# Minibinder variants against an Apea-like HEPN domain protein

Target, an Apea-like HEPN domain-containing protein from Acetobacteraceae (possibly one domain of it): MPILVSIGNRVRAYITDNAVLPKLDQSWSDAAYWLHEGLMEPLDTVAVTKLETAIEVLLSAASAKNSGSRLKDAFSSFYGLSPDCSYPSGSDWKVEDVVKAIVESRSRILHGTLSTLTADTLATDNHGGRRVLESLCMDLLAATSLKLDAYASTTAPKDSIKDFLQFVSTERKPAT

Starting minibinder, 75 residues: SEEEEKEVEELAEAVYDYLSSVFDEADGDNKGDVEFKMVFLADGDIYALVHFVQRQDPDDPDSVTPRLDVTVRYQ

Backbone model:
């Protein structure tokens, strides 16, 4: 199981404090913590917040201004999906709708306008917006772990999310 | 089904055995208190939840108690 070996590499890097790409590995480990917490959370609005935090931490989206564009970059780099593509596949939702819902949900929670007893757009969607975020987070963390192993093996890899996403995009569509 | 239940148990054992060996090899005792959590899709619709906790005894700093919990279940 390639994913299991890759997860073992993340565990080893975490325990030994000896990662090839310490900033990217730390972001992954922090995101993995938030994903686990979100999956175990019984309240949908709280779970959505934890899952959005996992994505933000993973993608190093430090400001709300950049979080939307970084999410779109991740969809493009990992999956080749543009903002007008369906996500999930076959649904009425588009990538841009998912990105917008994440950015707007985080803003409402941060400003204290949404109680934990009141579901937000993602948490109250008839099609299970929480499940969409759960699947997205699990897919992104697994893909990121595998791609970090490959990226760490390249010549002089930069320890930055921007350069990493460029590598992911190039590897997904290799040159002829 | 019995086949699905057996597949889940075998997968959980494989994940536990591998990650336990990684923790042992890395010698986590040097780190004191450790907590590590993750979730990943192991096979198809089966995902694994991993929770590793190591606690340093407050009355004996040379004594640590590692614990690895692996849960595998269908989505």

The site was helical and largely hydrophobic. The binder's first helix lay along target Leu4, Val11 and Ile15, while its first strand reached target Tyr14, Trp28, His36, Glu37 and Met138. All structures and mutation effects described here were computed, not measured.

Each candidate was made from, and compared with, the running best, initially the starting design. Residues are the binder's unless marked as the target's.

## 1. K31T

Loop residue Lys31 only grazed target Ile15 and Asp17. Threonine was predicted to impair binding. It made no lasting contact, and small rearrangements elsewhere, such as Leu19 leaving target Leu4, offered no clear explanation.

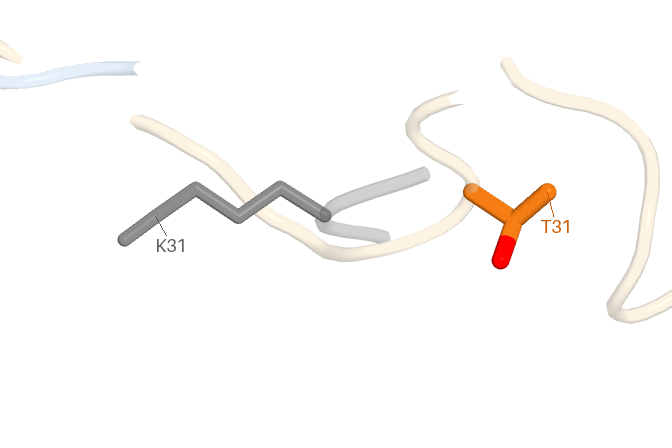
K31T, with the old binder overlaid on the new pose, the old side chain gray and the new orange; target residues, otherwise blue, are too distant to appear. Throughout, dashed lines are the polar contacts of just the one model drawn; some don't hold up in repeat predictions, and the text doesn't count them.

## 2. V22Y and F23M

In the first helix, Val22 rested against target Gly8, Val11 and Arg12, and Phe23 against target Val11 and Ile15. The pair was predicted to impair binding severely. No reliable pose emerged. Tyrosine may have been too bulky so near the target helix, but neither mutation was tested alone.

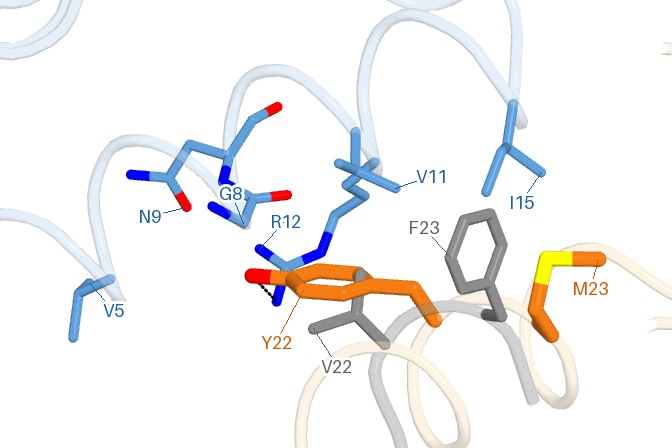
V22Y and F23M with target Gly8, Val11, Arg12 and Ile15.

## 3. F36L and V50Y

Phe36, in the first strand, contacted target Val11 and Tyr14, while Val50, in the second, skimmed target His36. Predicted binding fell sharply. Both replacements kept those partners, but Phe23 lost target Val11 and Phe40 traded target Ile7 for Leu4. Leucine perhaps filled the space less well than an aromatic ring, though Tyr50 could also have contributed.

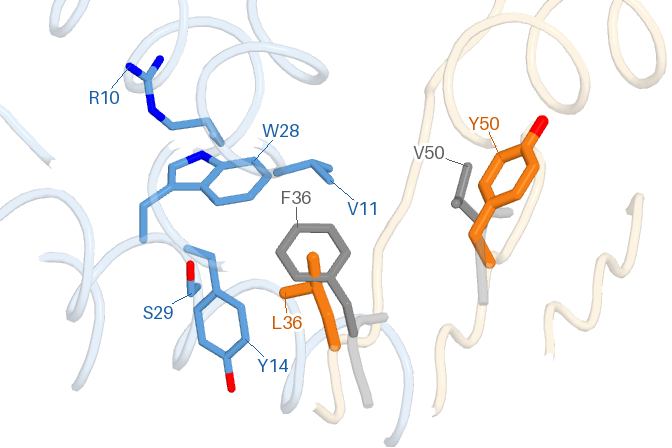
F36L and V50Y with target Val11, Tyr14 and Trp28.

## 4. V15E

Helix residue Val15 lay against target Leu4. Glutamate here was predicted to impair binding. It still reached that leucine, but Leu19 no longer did, and Phe23 lost target Val11. A charge was probably unwelcome in this hydrophobic patch.

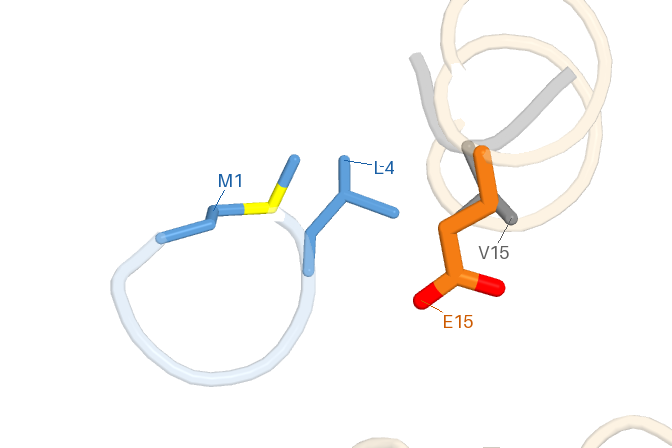
V15E with target Met1 and Leu4.

## 5. A26W and V39M

Ala26 in the helix touched target Ile15, and Val39 in the first strand met target Leu35, His36, Leu39 and Met138. Together the mutations weakened modelled binding. Trp26 added a hydrogen bond to the backbone of target Ile15, while Met39 lost target His36. The longer methionine may have crowded the strand, although its effect was not isolated.

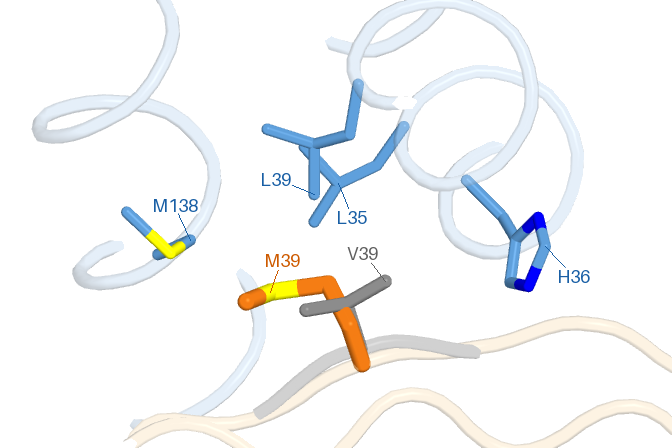
V39M with target Leu35, His36, Leu39 and Met138.

## 6. F36A and L41V

Phe36 sat against target Val11 and Tyr14; farther along the strand, Leu41 brushed target Ile3 and Asp139. The prediction was for impaired binding. Ala36 retained only target Tyr14, Val41 picked up target Met138, and Met38 left target Ile7. Losing the ring plausibly cost more than the new packing returned.

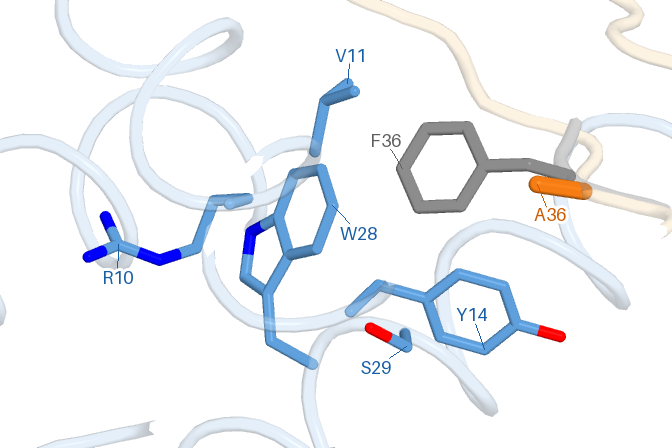
F36A with target Val11, Tyr14 and Trp28.

## 7. V15H and G28Y

Val15 contacted target Leu4, whereas loop residue Gly28 had no regular partner. This combination was predicted to impair binding greatly, and the binder could not be placed with confidence. Polar histidine may have suited position 15 poorly, as glutamate seemed to, or the loop may have needed glycine's flexibility.

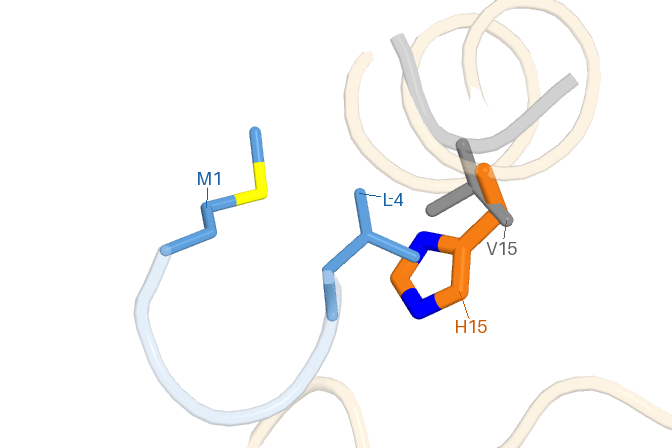
V15H with target Met1 and Leu4.

## 8. K37I

Lys37, in the first strand, lay along target Tyr33 and His36 and formed a salt bridge with target Glu37. Isoleucine was predicted to impair binding. It held none of these contacts, and the binder shifted, pulling Glu35 and Phe36 off target Tyr14. Lysine's reach and charge probably helped position the strand.

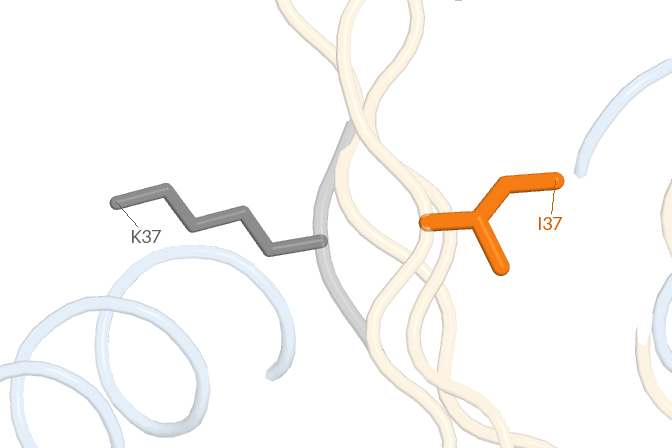
K37I, with the old binder overlaid on the new pose and no target residue near enough to draw.

## 9. M38H and L41M

Strand residue Met38 nestled against target Ile7 and Trp28, while Leu41 scarcely reached target Ile3 and Asp139. Computed binding declined. The pose moved, neither new side chain kept a stable contact, and Asp43 paired with target Arg131. Loss of methionine's flexible, hydrophobic packing was a plausible cause, though not separable from L41M.

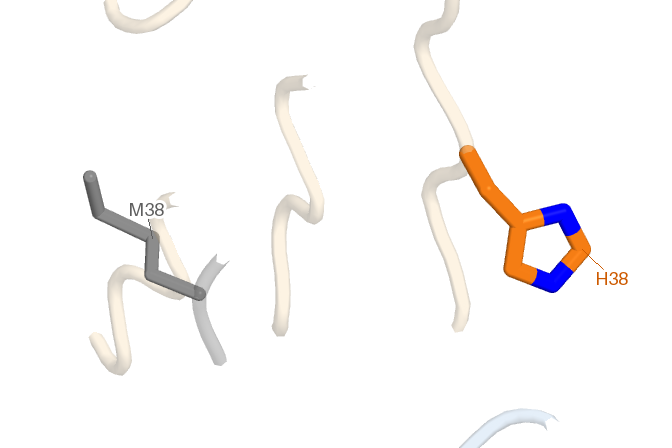
M38H, with the old binder overlaid on the new pose and no target residue in range.

## 10. D27L

Asp27, at the end of the first helix, made no consistent contact with the target. Leucine was predicted to improve binding greatly. It settled against target Ile15, probably extending the helix's hydrophobic face where a carboxylate had offered little. D27L was carried forward in the new running best.

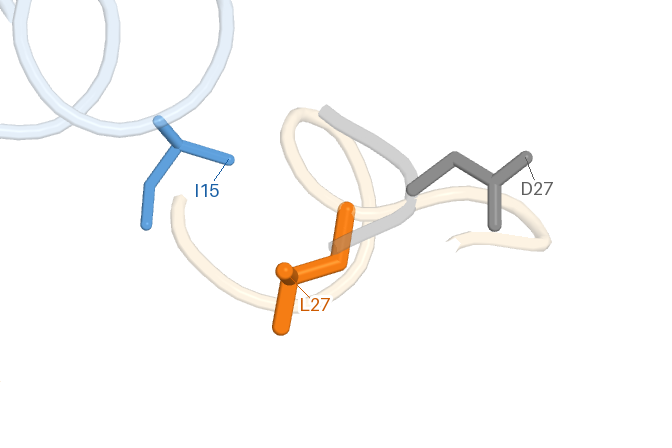
D27L with target Ile15.

## 11. K37M and F40V

In the running best, Lys37 had its earlier contacts plus a backbone hydrogen bond to target Tyr33, and nearby Phe40 covered target Ile3 and Ile7. Replacing both caused a large predicted loss of binding. The strand changed partners, with Met37 on target Val11 and Tyr14, and Val40 on target Leu35 and Met138. The salt bridge, the ring or both had probably kept it aligned.

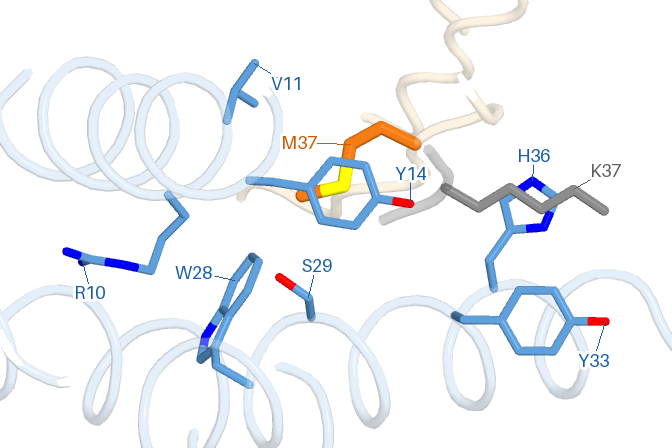
K37M with target Val11, Tyr14, Tyr33 and His36.

## 12. M38I and L49R

Met38 touched target Ile7 and Trp28, and second-strand Leu49 touched target His36, Leu39 and Met40. Binding was predicted to be much impaired. Without a trustworthy pose, contacts could not explain why. Arginine's charge on a mostly nonpolar patch and isoleucine's branched shape were both possible causes.

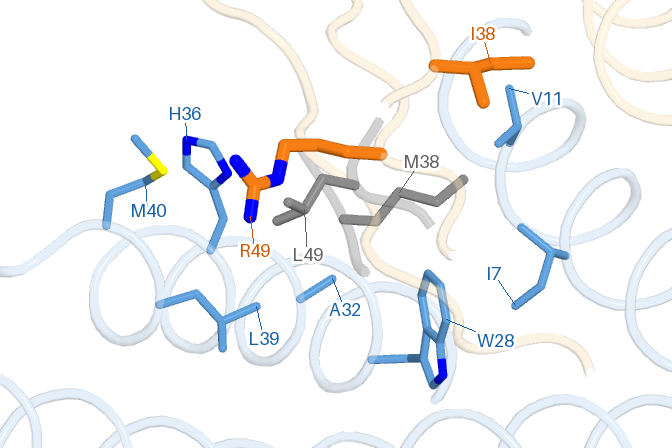
L49R and M38I with target Ile7, Trp28, His36, Leu39 and Met40.

## 13. F23I and V39G

Phe23 leaned on target Val11 and Ile15, and Val39 on target Leu35, His36, Leu39 and Met138. These mutations were predicted to improve binding. Ile23 kept both partners, while Gly39 gave up side-chain packing and formed a backbone-to-backbone hydrogen bond with target Ala32. Phe36 also gained target Ile15.

Glycine may have let the strand approach more closely, consistent with the setback in the candidate carrying Met39, but credit belonged to the pair. Both joined D27L in the running best.

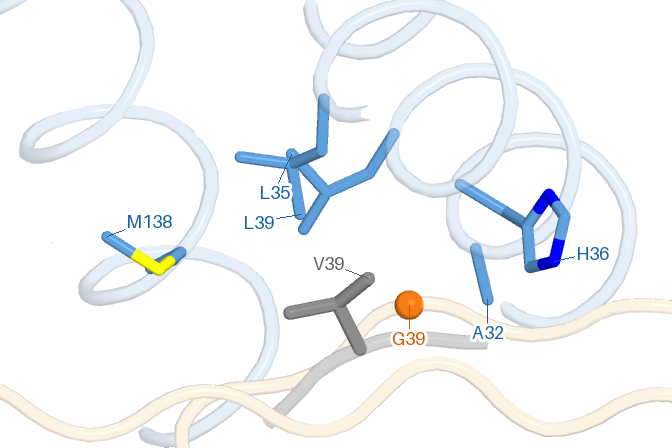
V39G with target Ala32, Leu35, His36, Leu39 and Met138.

## 14. F36V

Phe36 now spanned target Val11, Tyr14 and Ile15. Valine was predicted to impair binding severely. It found no steady partner, the binder shifted, and Lys37 came away from target Tyr33 and His36. This single mutation suggested that the ring anchored the strand, in keeping with the candidates carrying leucine or alanine here.

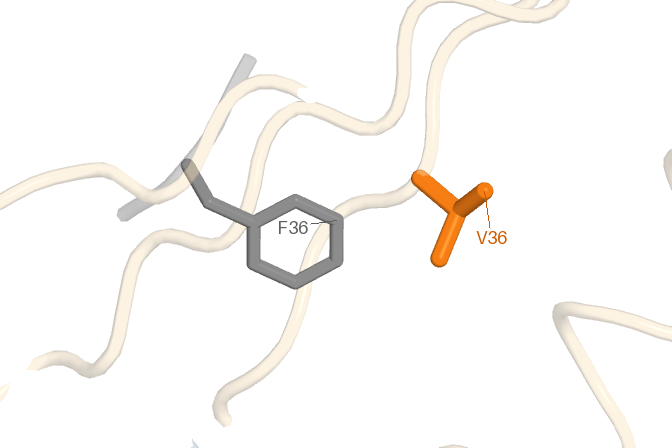
F36V, with the old binder overlaid on the new pose and no target residue close enough to show.

## 15. K37A and V50W

Lys37 engaged target Tyr33, His36 and Glu37, while Val50 lightly touched target His36. Predicted binding weakened. Ala37 kept only target His36, Trp50 reached target Ile7 and Val11, and Gly39 lost its hydrogen bond. The added packing apparently did not make up for the missing polar interactions, including the salt bridge.

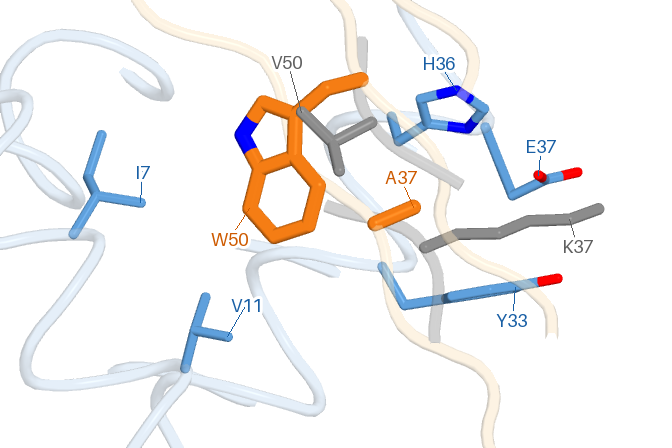
K37A and V50W with target Ile7, Val11, Tyr33, His36 and Glu37.

## 16. Q75R

Terminal Gln75 hydrogen-bonded to target Ser135 and the backbone of target Arg131, and touched target Met138. Arginine left predicted binding essentially unchanged. It kept the packing and exchanged the hydrogen bonds for a salt bridge with target Asp139, seemingly an even trade. The mutation was not kept.

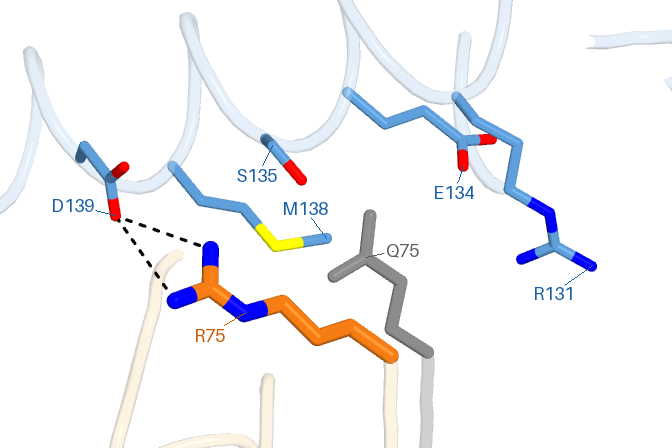
Q75R with target Arg131, Ser135, Met138 and Asp139.

## 17. A14L

Helix residue Ala14 had only marginal contact with target Leu4. Leucine made no appreciable difference to predicted binding. It met that residue more fully, but perhaps added little where Val15, Tyr18 and Leu19 already gathered. The running best stayed as it was.

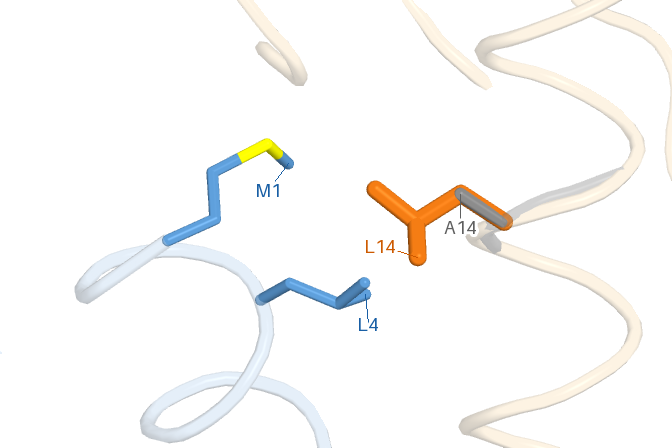
A14L with target Met1 and Leu4.

## The overall best

Candidate 13, carrying F23I, D27L and V39G, was the overall best and was predicted to bind far better than the start, with a confidently modelled interface.

Final sequence: SEEEEKEVEELAEAVYDYLSSVIDEALGDNKGDVEFKMGFLADGDIYALVHFVQRQDPDDPDSVTPRLDVTVRYQ

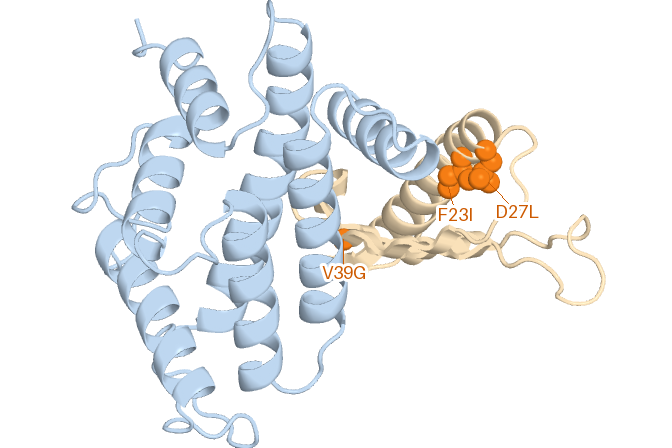
The final complex, with the target pale blue, the binder pale orange and side chains that differ from the start as orange spheres.

## What this target wants from a binder

Along the helix, the predictions favored a nonpolar face: Val15, Tyr18 and Leu19 around target Leu4, compact Val22 opposite target Gly8, and Ile23 and Leu27 against target Ile15. Leucine at position 27 was the only gain traced to a single mutation.

On the first strand, they favored aromatic Phe36 against target Val11, Tyr14 and Ile15, and long, positive Lys37 beside target Glu37. Support for glycine at position 39, and for hydrophobic Met38, Phe40 and Leu49, was less direct because it came from paired mutations.

The predictions argued against a negative charge at position 15, removing the ring at 36, neutralizing 37 and threonine at 31. More tentatively, they disfavored extra bulk at 22 or 39 and charge at 49. New contacts alone, as at positions 14 and 75, were not enough to improve predicted binding.